The starting design is an 88-residue helical minibinder that lays its third and fourth helices across a largely helical face of its target, a BAG domain-containing protein from the fungal family Omphalotaceae. Every structure and binding outcome here is a computed prediction, with no assay behind it.

Target: MHLNIKWGKERTSFEFEDSLIPLRVLKNFISEWSHLPLESIKLIHSGAVLKDENAPLSSFRLRPNATIQVVGSADNISPPSHGGPTQKSETSTISQIQEQLTSIRSSLVPSLEKFLQTLHISSNPQPTTTVPPNSSTQFPPIQKEYARLSEMLLQSLLTLDAITIDREWELARQERKIAVKEVQGYLDQLDDTWNSRVR

Starting binder: SYYVREAERAIEEVYRIAAQGENADLRRIERLLEEVLANMRGLLGSREKFERVKQALIKLRADQRIPRDIRKKFAKKMREVYDEQDAQ

Backbone model:
Amino acid sequence: MHLNIKWGKERTSFEFEDSLIPLRVLKNFISEWSHLPLESIKLIHSGAVLKDENAPLSSFRLRPNATIQVVGSADNISPPSHGGPTQKSETSTISQIQEQLTSIRSSLVPSLEKFLQTLHISSNPQPTTTVPPNSSTQFPPIQKEYARLSEMLLQSLLTLDAITIDREWELARQERKIAVKEVQGYLDQLDDTWNSRVR
Amino acid sequence: SYYVREAERAIEEVYRIAAQGENADLRRIERLLEEVLANMRGLLGSREKFERVKQALIKLRADQRIPRDIRKKFAKKMREVYDEQDAQ
Repeated sequence: MHLNIKWGKERTSFEFEDSLIPLRVLKNFISEWSHLPLESIKLIHSGAVLKDENAPLSSFRLRPNATIQVVGSADNISPPSHGGPTQKSETSTISQIQEQLTSIRSSLVPSLEKFLQTLHISSNPQPTTTVPPNSSTQFPPIQKEYARLSEMLLQSLLTLDAITIDREWELARQERKIAVKEVQGYLDQLDDTWNSRVR
Repeated sequence: SYYVREAERAIEEVYRIAAQGENADLRRIERLLEEVLANMRGLLGSREKFERVKQALIKLRADQRIPRDIRKKFAKKMREVYDEQDAQ
């Protein structure tokens, strides 16, 4: 069974052994050819939308050499040059960035805030504050915590920088820039507080 | 390509120096990293070659044998080069 596919100015054809294949199989071939998301594709034949994805092509009364029009609602209907091999999309990349940022906010930021509060407490009392009577509070642990937080924030920053973003993915690029700025802010806050301790 | 080879050679030399531990010549590491940046600027507009060097360099910047201060400084400079590439 030979079917002609028209998508705007683009044309192709598919050859099937019979007309018993489900509509979803045809939609999959069109999705692969057009790079449109499967769920955004509408197929039109003789002015009617082909709706039942489980129905065989024969149920739509498609003749050999029938022309099927593709209507896609992908953003601006620009065929992506590369959407399939890496299983990456702009939306999935944005989700990846947001998950990284959420993980940083949940796992590192509370520890950072607690550590900064510890540093401010040790410097808040005015000069009349005597030497802490508890000499068992050791400074090596705060140097170790600084090194740990600084390294984890830097690694989080580098992970964000490493995310590959297609040059056409303006929203994903903007999202990474915002996330990088936030994480850099945490690292700068840590370093500024640490360096203001001098001594 | 010349820029790719020079960048990758400089990255490998940074690894070799970093493996020397406390005896590592940190000024030479910094000069080699600046050399990598210069070669990456020679790759602006060459998306595939630029991305190849970028991935190698990101892996290097995660190497904890290189002092954190150097890695922080270099990460900021690299972000400027990435922005230049994105503007292509």

Binder helix 3 runs past the target's Leu158 and Ala162 toward a loop carrying Thr164 and Arg167. Helix 4 covers target Leu154 and Leu187, with the acidic Glu151, Asp161, Asp188 and Asp191 nearby. Residues numbered above 88 always belong to the target. Each step makes replacements in the baseline, the best design so far.

## Step 1: R47E

Binder Arg47, on helix 3, sits near the similarly charged target Arg167. Does R47E leave the target bound more firmly?

Prediction: Yes, more firmly. Glu47 rests against Arg167 and forms a salt bridge, while binder Ile58 gains contact with Asp161. Relief of charge repulsion is the likely reason. R47E joins the baseline.

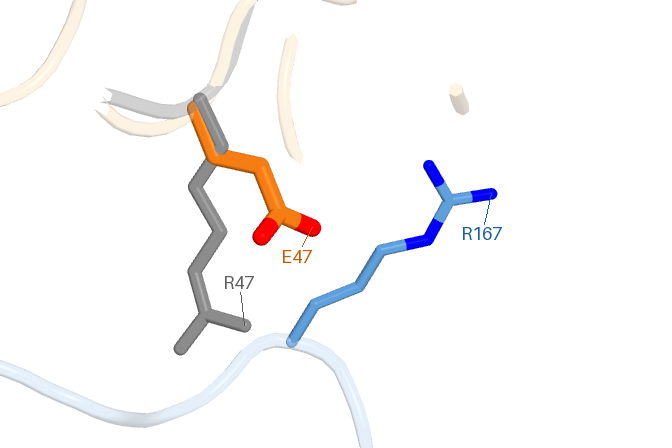
R47E beside target Arg167, with the old side chain gray, the new one orange and target residues blue. Each close-up shows one of several predicted models, with close polar atoms joined by dashes; only those that persist from model to model count as bonds in the text.

## Step 2: K72Q

On helix 4, binder Lys72 lies against Leu154 and Leu187, hydrogen-bonds to Tyr146 and Ser150, and forms a salt bridge with Asp191. Does K72Q compromise recognition of the target?

Prediction: Yes, severely. Gln72 keeps Leu187 and hydrogen-bonds to Asp191, but loses the rest. Shorter and uncharged, it probably cannot serve both the leucines and the acid as lysine does. Lys72 stays.

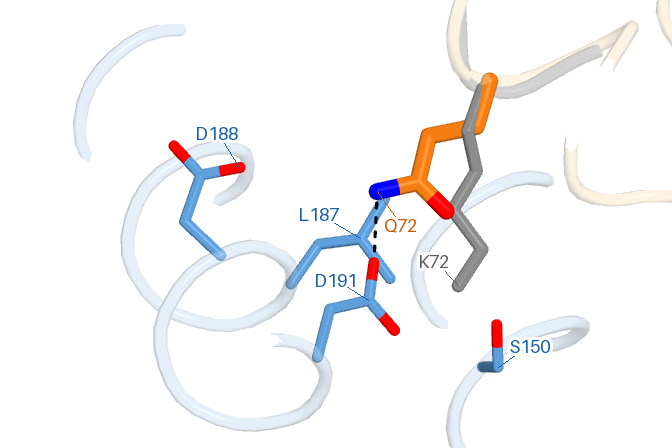
K72Q among target Ser150, Leu187, Asp188 and Asp191.

## Step 3: Y15M/R68K

Binder Tyr15, on helix 1, has no lasting target contact. Arg68, on helix 4, leans on Ala147 and Ser150 and pairs with Glu151. Would you expect Y15M/R68K to help engagement?

Prediction: No, it should hinder engagement greatly. Met15 remains off the interface, Lys68 touches only Ser150, and binder Ile58 loses Asp161. Losing Glu151 is a plausible cause, though an effect of Y15M on the fold cannot be excluded. Neither is kept.

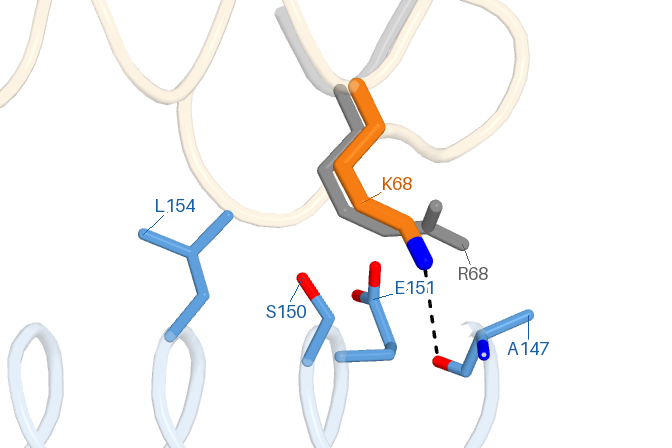
R68K with target Ala147, Ser150, Glu151 and Leu154.

## Step 4: Q64R

Gln64, in a binder loop, rests against target Glu151. If the baseline acquires Q64R, which way does binding move?

Prediction: Probably nowhere. Arg64 adds a salt bridge to Glu151, but that acid already pairs with binder Arg68 and Arg71, so another partner may have little to offer. The baseline stands.

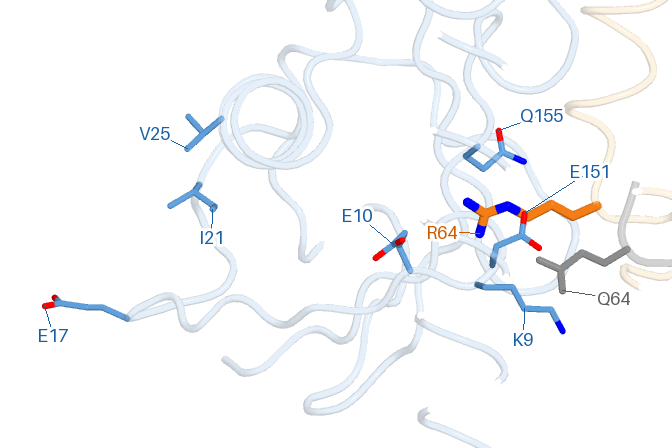
Q64R with nearby target residues, including Glu151 and Gln155.

## Step 5: Q88E

The binder's terminal Gln88 makes a backbone hydrogen bond to Arg167. Can you make Q88E without losing binding?

Prediction: Yes, binding should hold steady. Glu88 only grazes Arg167, and a chain end may be too mobile to profit from the opposite charge. It is not adopted.

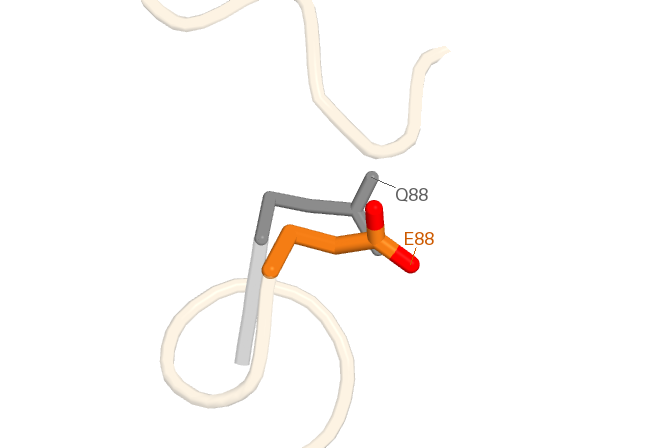
Q88E, with no target residue close enough to be drawn.

## Step 6: D63W/R71I

Binder Asp63, in a loop, makes no consistent target contact, while Arg71 on helix 4 pairs with Glu151 and covers Leu154. After D63W/R71I, how well does the binder bind?

Prediction: Probably far less well. Trp63 finds no partner, and Ile71 keeps only Leu154. The binder shifts, and its Lys72 loses the hydrogen bond to Tyr146. The missing salt bridge is the likeliest cause, although the replacements are not tested separately. Both are dropped.

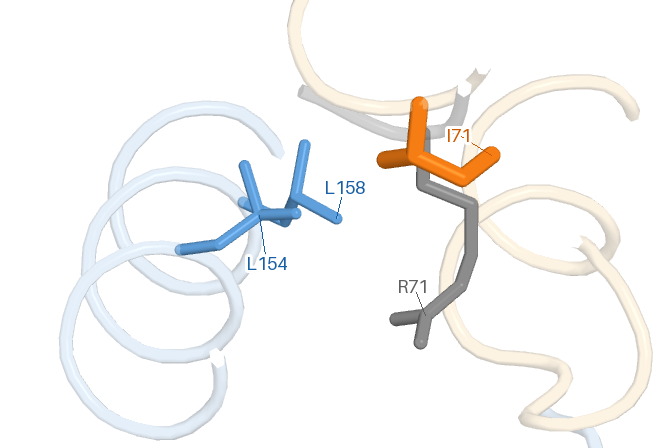
R71I near target Leu154 and Leu158.

## Step 7: D63F/K72L

Binder Asp63 sits free of the target, while Lys72 spans Leu154 and Leu187 and bonds with Tyr146, Ser150 and Asp191. Is the target held more firmly with D63F/K72L?

Prediction: No, much less firmly. Phe63 makes no lasting contact, and Leu72 touches only Leu154. Leucine offers hydrocarbon without a charged tip, which probably meets only part of this site's needs, though D63F may contribute. The baseline is unchanged.

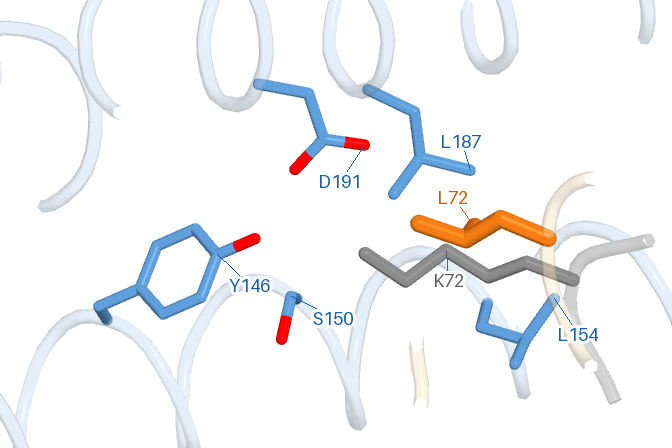
K72L among target Tyr146, Ser150, Leu154, Leu187 and Asp191.

## Step 8: E47D/D83P

Binder Glu47 pairs with Arg167, and Asp83 on helix 4 brushes Lys177. Does E47D/D83P compromise recognition?

Prediction: No, recognition seems unaffected. Neither new residue holds a target contact. The binder shifts, its Lys54 and Ile58 losing Asp161 while its Arg68 and Arg79 gain contacts, so the changes may cancel. Proline usually disrupts helices, but perhaps costs little this near the end. Neither carries forward.

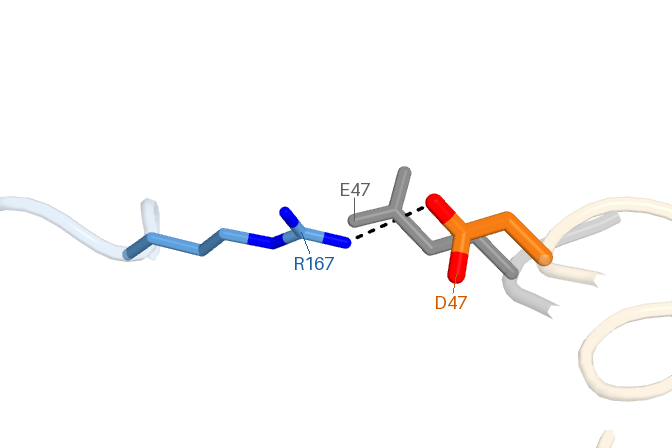
E47D near target Arg167.

## Step 9: R68Q/K76N

Binder Arg68 contacts Ala147, Ser150 and Glu151. Further along helix 4, Lys76 touches Gln184 and pairs with Asp188. Should R68Q/K76N help the binder engage?

Prediction: No, engagement seems unchanged. Gln68 hydrogen-bonds to Glu151 and the Ala147 backbone, Asn76 skims Gln184, and binder Arg71 loses Leu154. Unlike lysine in step 3, glutamine keeps hold of Glu151, suggesting that this contact matters more than positive charge at position 68. The baseline stands.

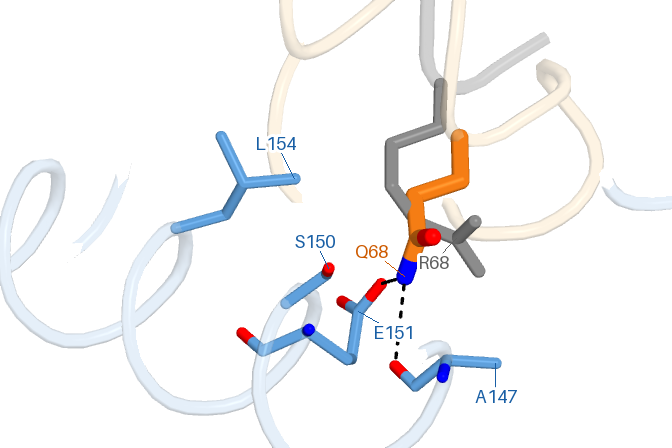
R68Q with target Ala147, Ser150, Glu151 and Leu154.

## Step 10: Y82Q/D83E

On binder helix 4, Tyr82 lies against Asp161, and Asp83 just reaches Lys177. Suppose the baseline takes on Y82Q/D83E: where does binding go?

Prediction: Upward, most likely. Gln82 and Glu83 only brush Arg176 and Lys177, respectively. Binder Met78 now meets Asp161, and Glu47 hydrogen-bonds to the Arg167 backbone while nearing the like-charged Asp166. These contacts do not clearly explain the gain or single out either replacement. Both join the baseline.

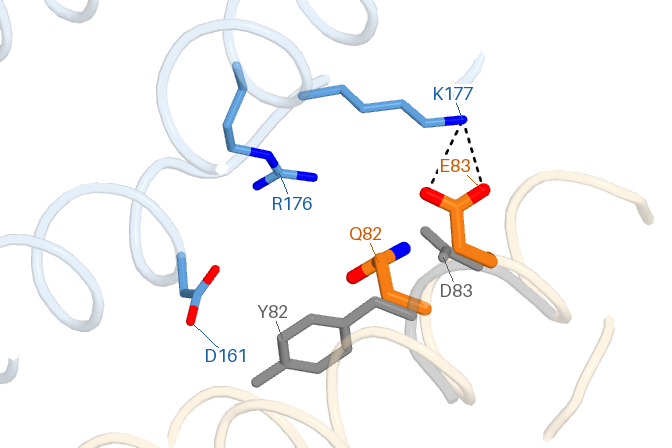
Y82Q/D83E with target Asp161, Arg176 and Lys177.

## Step 11: R71L/K72F

Binder Arg71 and Lys72 share Leu154 and pair with Glu151 and Asp191, respectively. Lys72 also contacts Ser150 and Leu187. Can you order R71L/K72F without worrying about binding?

Prediction: No, binding likely drops sharply. The binder can no longer be placed reliably, so there are no new contacts to read. Removing both charges plausibly leaves the target's acids poorly matched. The pair is discarded.

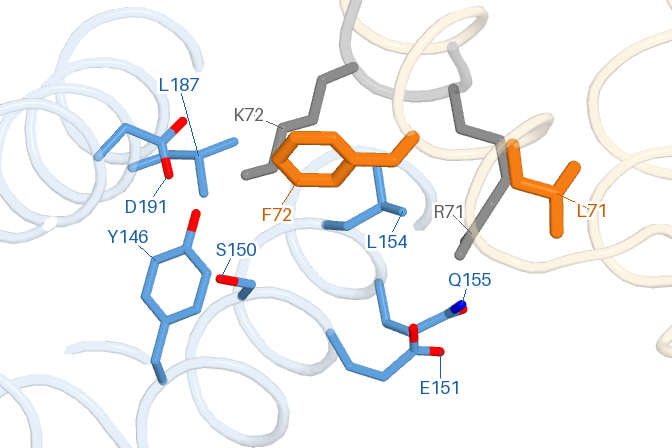
R71L/K72F with target residues including Glu151, Leu154, Leu187 and Asp191.

## Step 12: E47F/Q85M

Binder Glu47 bonds to the Arg167 backbone close to Asp166, and Gln85 on helix 4 grazes Arg167. How well does the design bind after E47F/Q85M?

Prediction: Probably about as well as before. Phe47 rests on Arg167, Met85 still only grazes it, and binder Arg61 loses its salt bridge to Asp161. Tolerance of phenylalanine suggests that position 47 mainly needs to avoid positive charge. Neither replacement is kept.

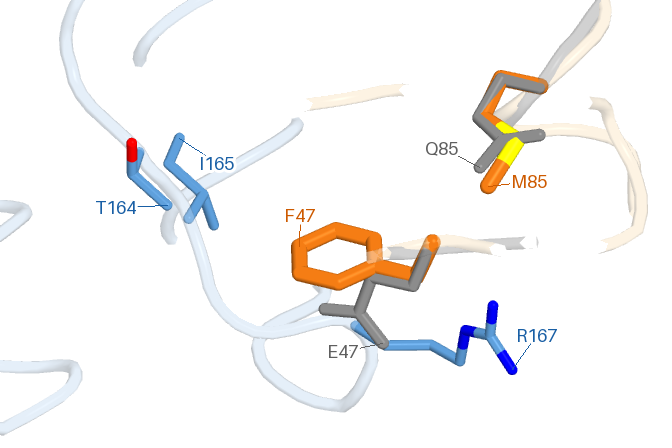
E47F/Q85M near target Thr164, Ile165 and Arg167.

## Step 13: E51M

Binder Glu51, on helix 3, sits against Thr164 and hydrogen-bonds to it. Does E51M give a firmer hold than the baseline has?

Prediction: No, a weaker one. Met51 makes no stable contact, and binder Glu47 and Gln55 lose their hydrogen bonds to the target backbone. Methionine is a poor hydrogen-bond partner, so this end of the helix probably loses a tether. Glu51 stays.

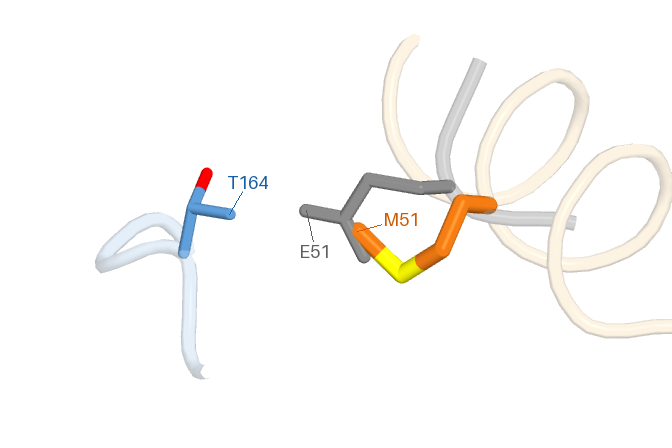
E51M beside target Thr164.

## Step 14: K72R/Q88W

Binder Lys72 contacts Ser150, Leu154, Leu187 and Asp191, while Gln88 has its backbone bond to Arg167. Does recognition suffer with K72R/Q88W?

Prediction: Yes, it suffers. Arg72 keeps Leu187 and pairs with both Asp188 and Asp191, but leaves Ser150 and Leu154. Trp88 retains the backbone bond. Elsewhere, binder Glu47 trades its hydrogen bond to Arg167 for a salt bridge, and Arg61 loses Asp161. Fit seems to matter alongside charge at position 72, though Q88W may share the blame. Both are set aside.

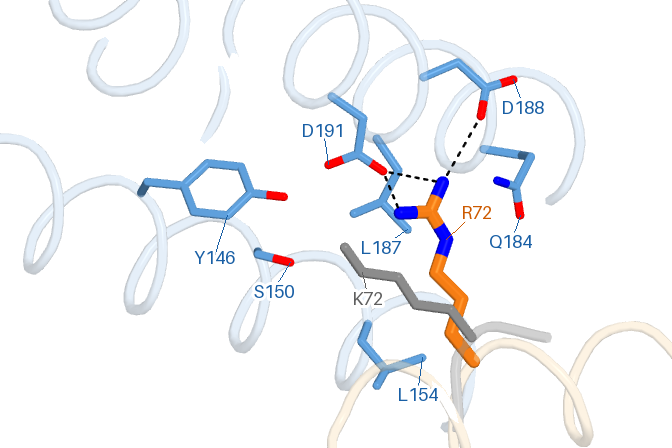
K72R among target residues including Ser150, Leu154, Leu187, Asp188 and Asp191.

## Step 15: E47D/K54R

Binder Glu47 bonds to the Arg167 backbone. Lys54, also on helix 3, bonds to the Asp161 backbone near the like-charged Arg176. Would you expect E47D/K54R to aid engagement?

Prediction: No, engagement looks unaffected. Asp47 forms a salt bridge with Arg167, and Arg54 repeats lysine's contacts. Binder Arg79 loses its close packing against Asp161, and Gln88 its backbone bond. Both replacements preserve charge, which may explain the flat result. The baseline holds.

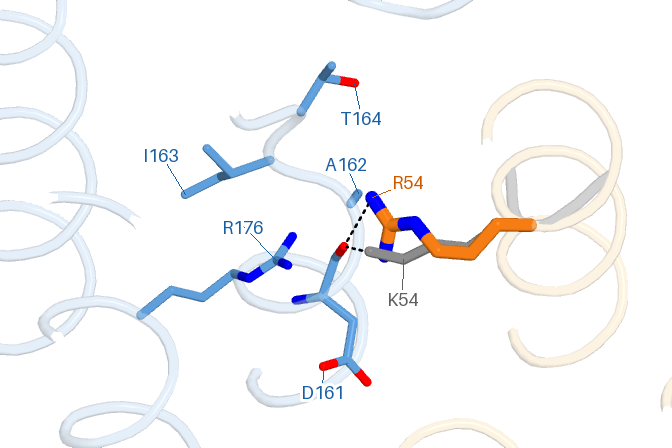
K54R with target residues including Asp161, Thr164 and Arg176.

## Step 16: E51H/Q88R

Binder Glu51 hydrogen-bonds to Thr164, and Gln88 makes its backbone bond to Arg167. With E51H/Q88R, which direction would binding move?

Prediction: Downward, most likely. His51 scarcely reaches Thr164, Arg88 keeps the backbone bond, and binder Glu47 loses its hydrogen bond to Arg167. The resemblance to step 13 points to the lost Thr164 bond, without clearing Q88R. Neither is retained.

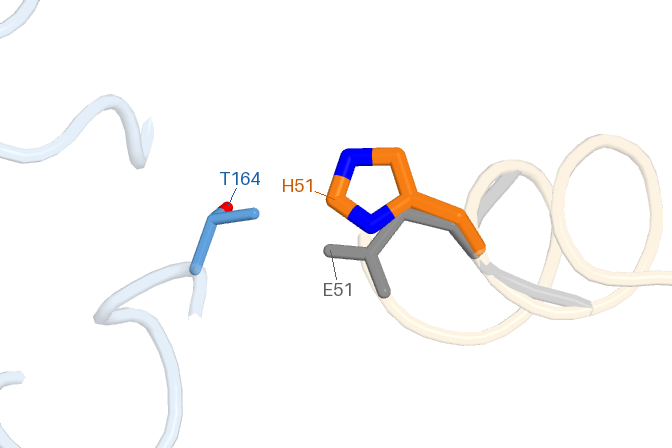
E51H beside target Thr164.

## Step 17: K54R/R61E

Binder Lys54 bonds to the Asp161 backbone near Arg176. Arg61, further along helix 3, lies on Leu158 and forms a salt bridge with Asp161. Can you introduce K54R/R61E without giving up binding?

Prediction: Yes, binding should improve. Arg54 keeps lysine's contacts, and Glu61 stays on Leu158 without the salt bridge. Binder Gln55 gains a hydrogen bond to Thr164, and Ile58 reaches Leu158, so helix 3 may settle more snugly. Step 15 hints that R61E matters, but neither replacement is tested alone. Both are kept.

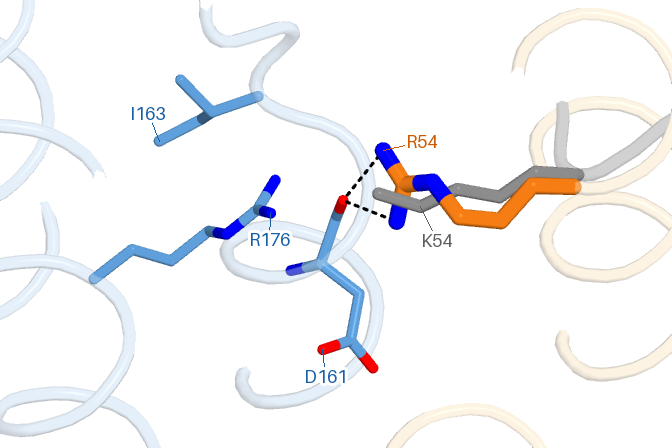
K54R with target Asp161, Ile163 and Arg176.

## What the predictions favor

The best design in the series carries R47E/K54R/R61E/Y82Q/D83E. It is predicted to bind far better than the start, with a confidently modelled interface.

Final binder: SYYVREAERAIEEVYRIAAQGENADLRRIERLLEEVLANMRGLLGSEEKFERVRQALIKLEADQRIPRDIRKKFAKKMREVQEEQDAQ

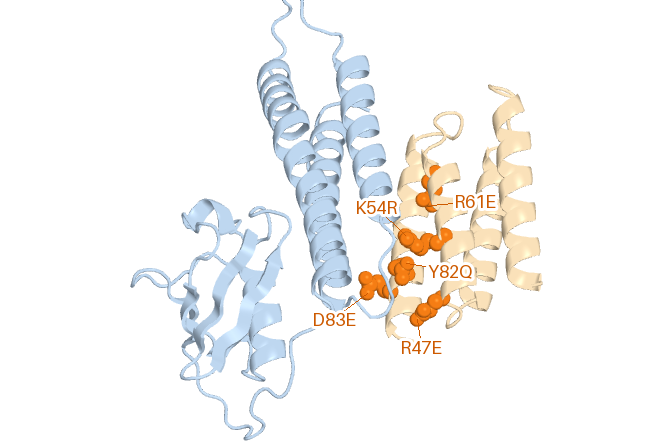
The final complex, with the target pale blue, the binder pale orange and side chains that differ from the start as orange spheres.

On binder helix 4, the predictions favor long side chains that cross the target's leucines and end in a charge. Lys72, spanning Leu154 and Leu187 to Asp191, is the clearest case: every variant replacing it fares worse, even with arginine. Arg71 appears to serve Leu154 and Glu151 similarly, and position 68 suits arginine or glutamine reaching Glu151. Arg79 pairs with Asp161, though its importance is untested.

On binder helix 3, they favor Glu51 hydrogen-bonded to Thr164, an acidic or neutral residue at 47 opposite Arg167, and Arg54 together with Glu61, around an Ile58 that lies on Leu158 and Ala162. Gln82 with Glu83 on helix 4 is also favored, for unclear reasons.

Extra charges at binder positions 64 and 88 bring no predicted gain. The choices to avoid are a positive charge at 47, hydrophobic replacements at 71 or 72, and side chains at 51 or 68 that let go of the target's Thr164 or Glu151.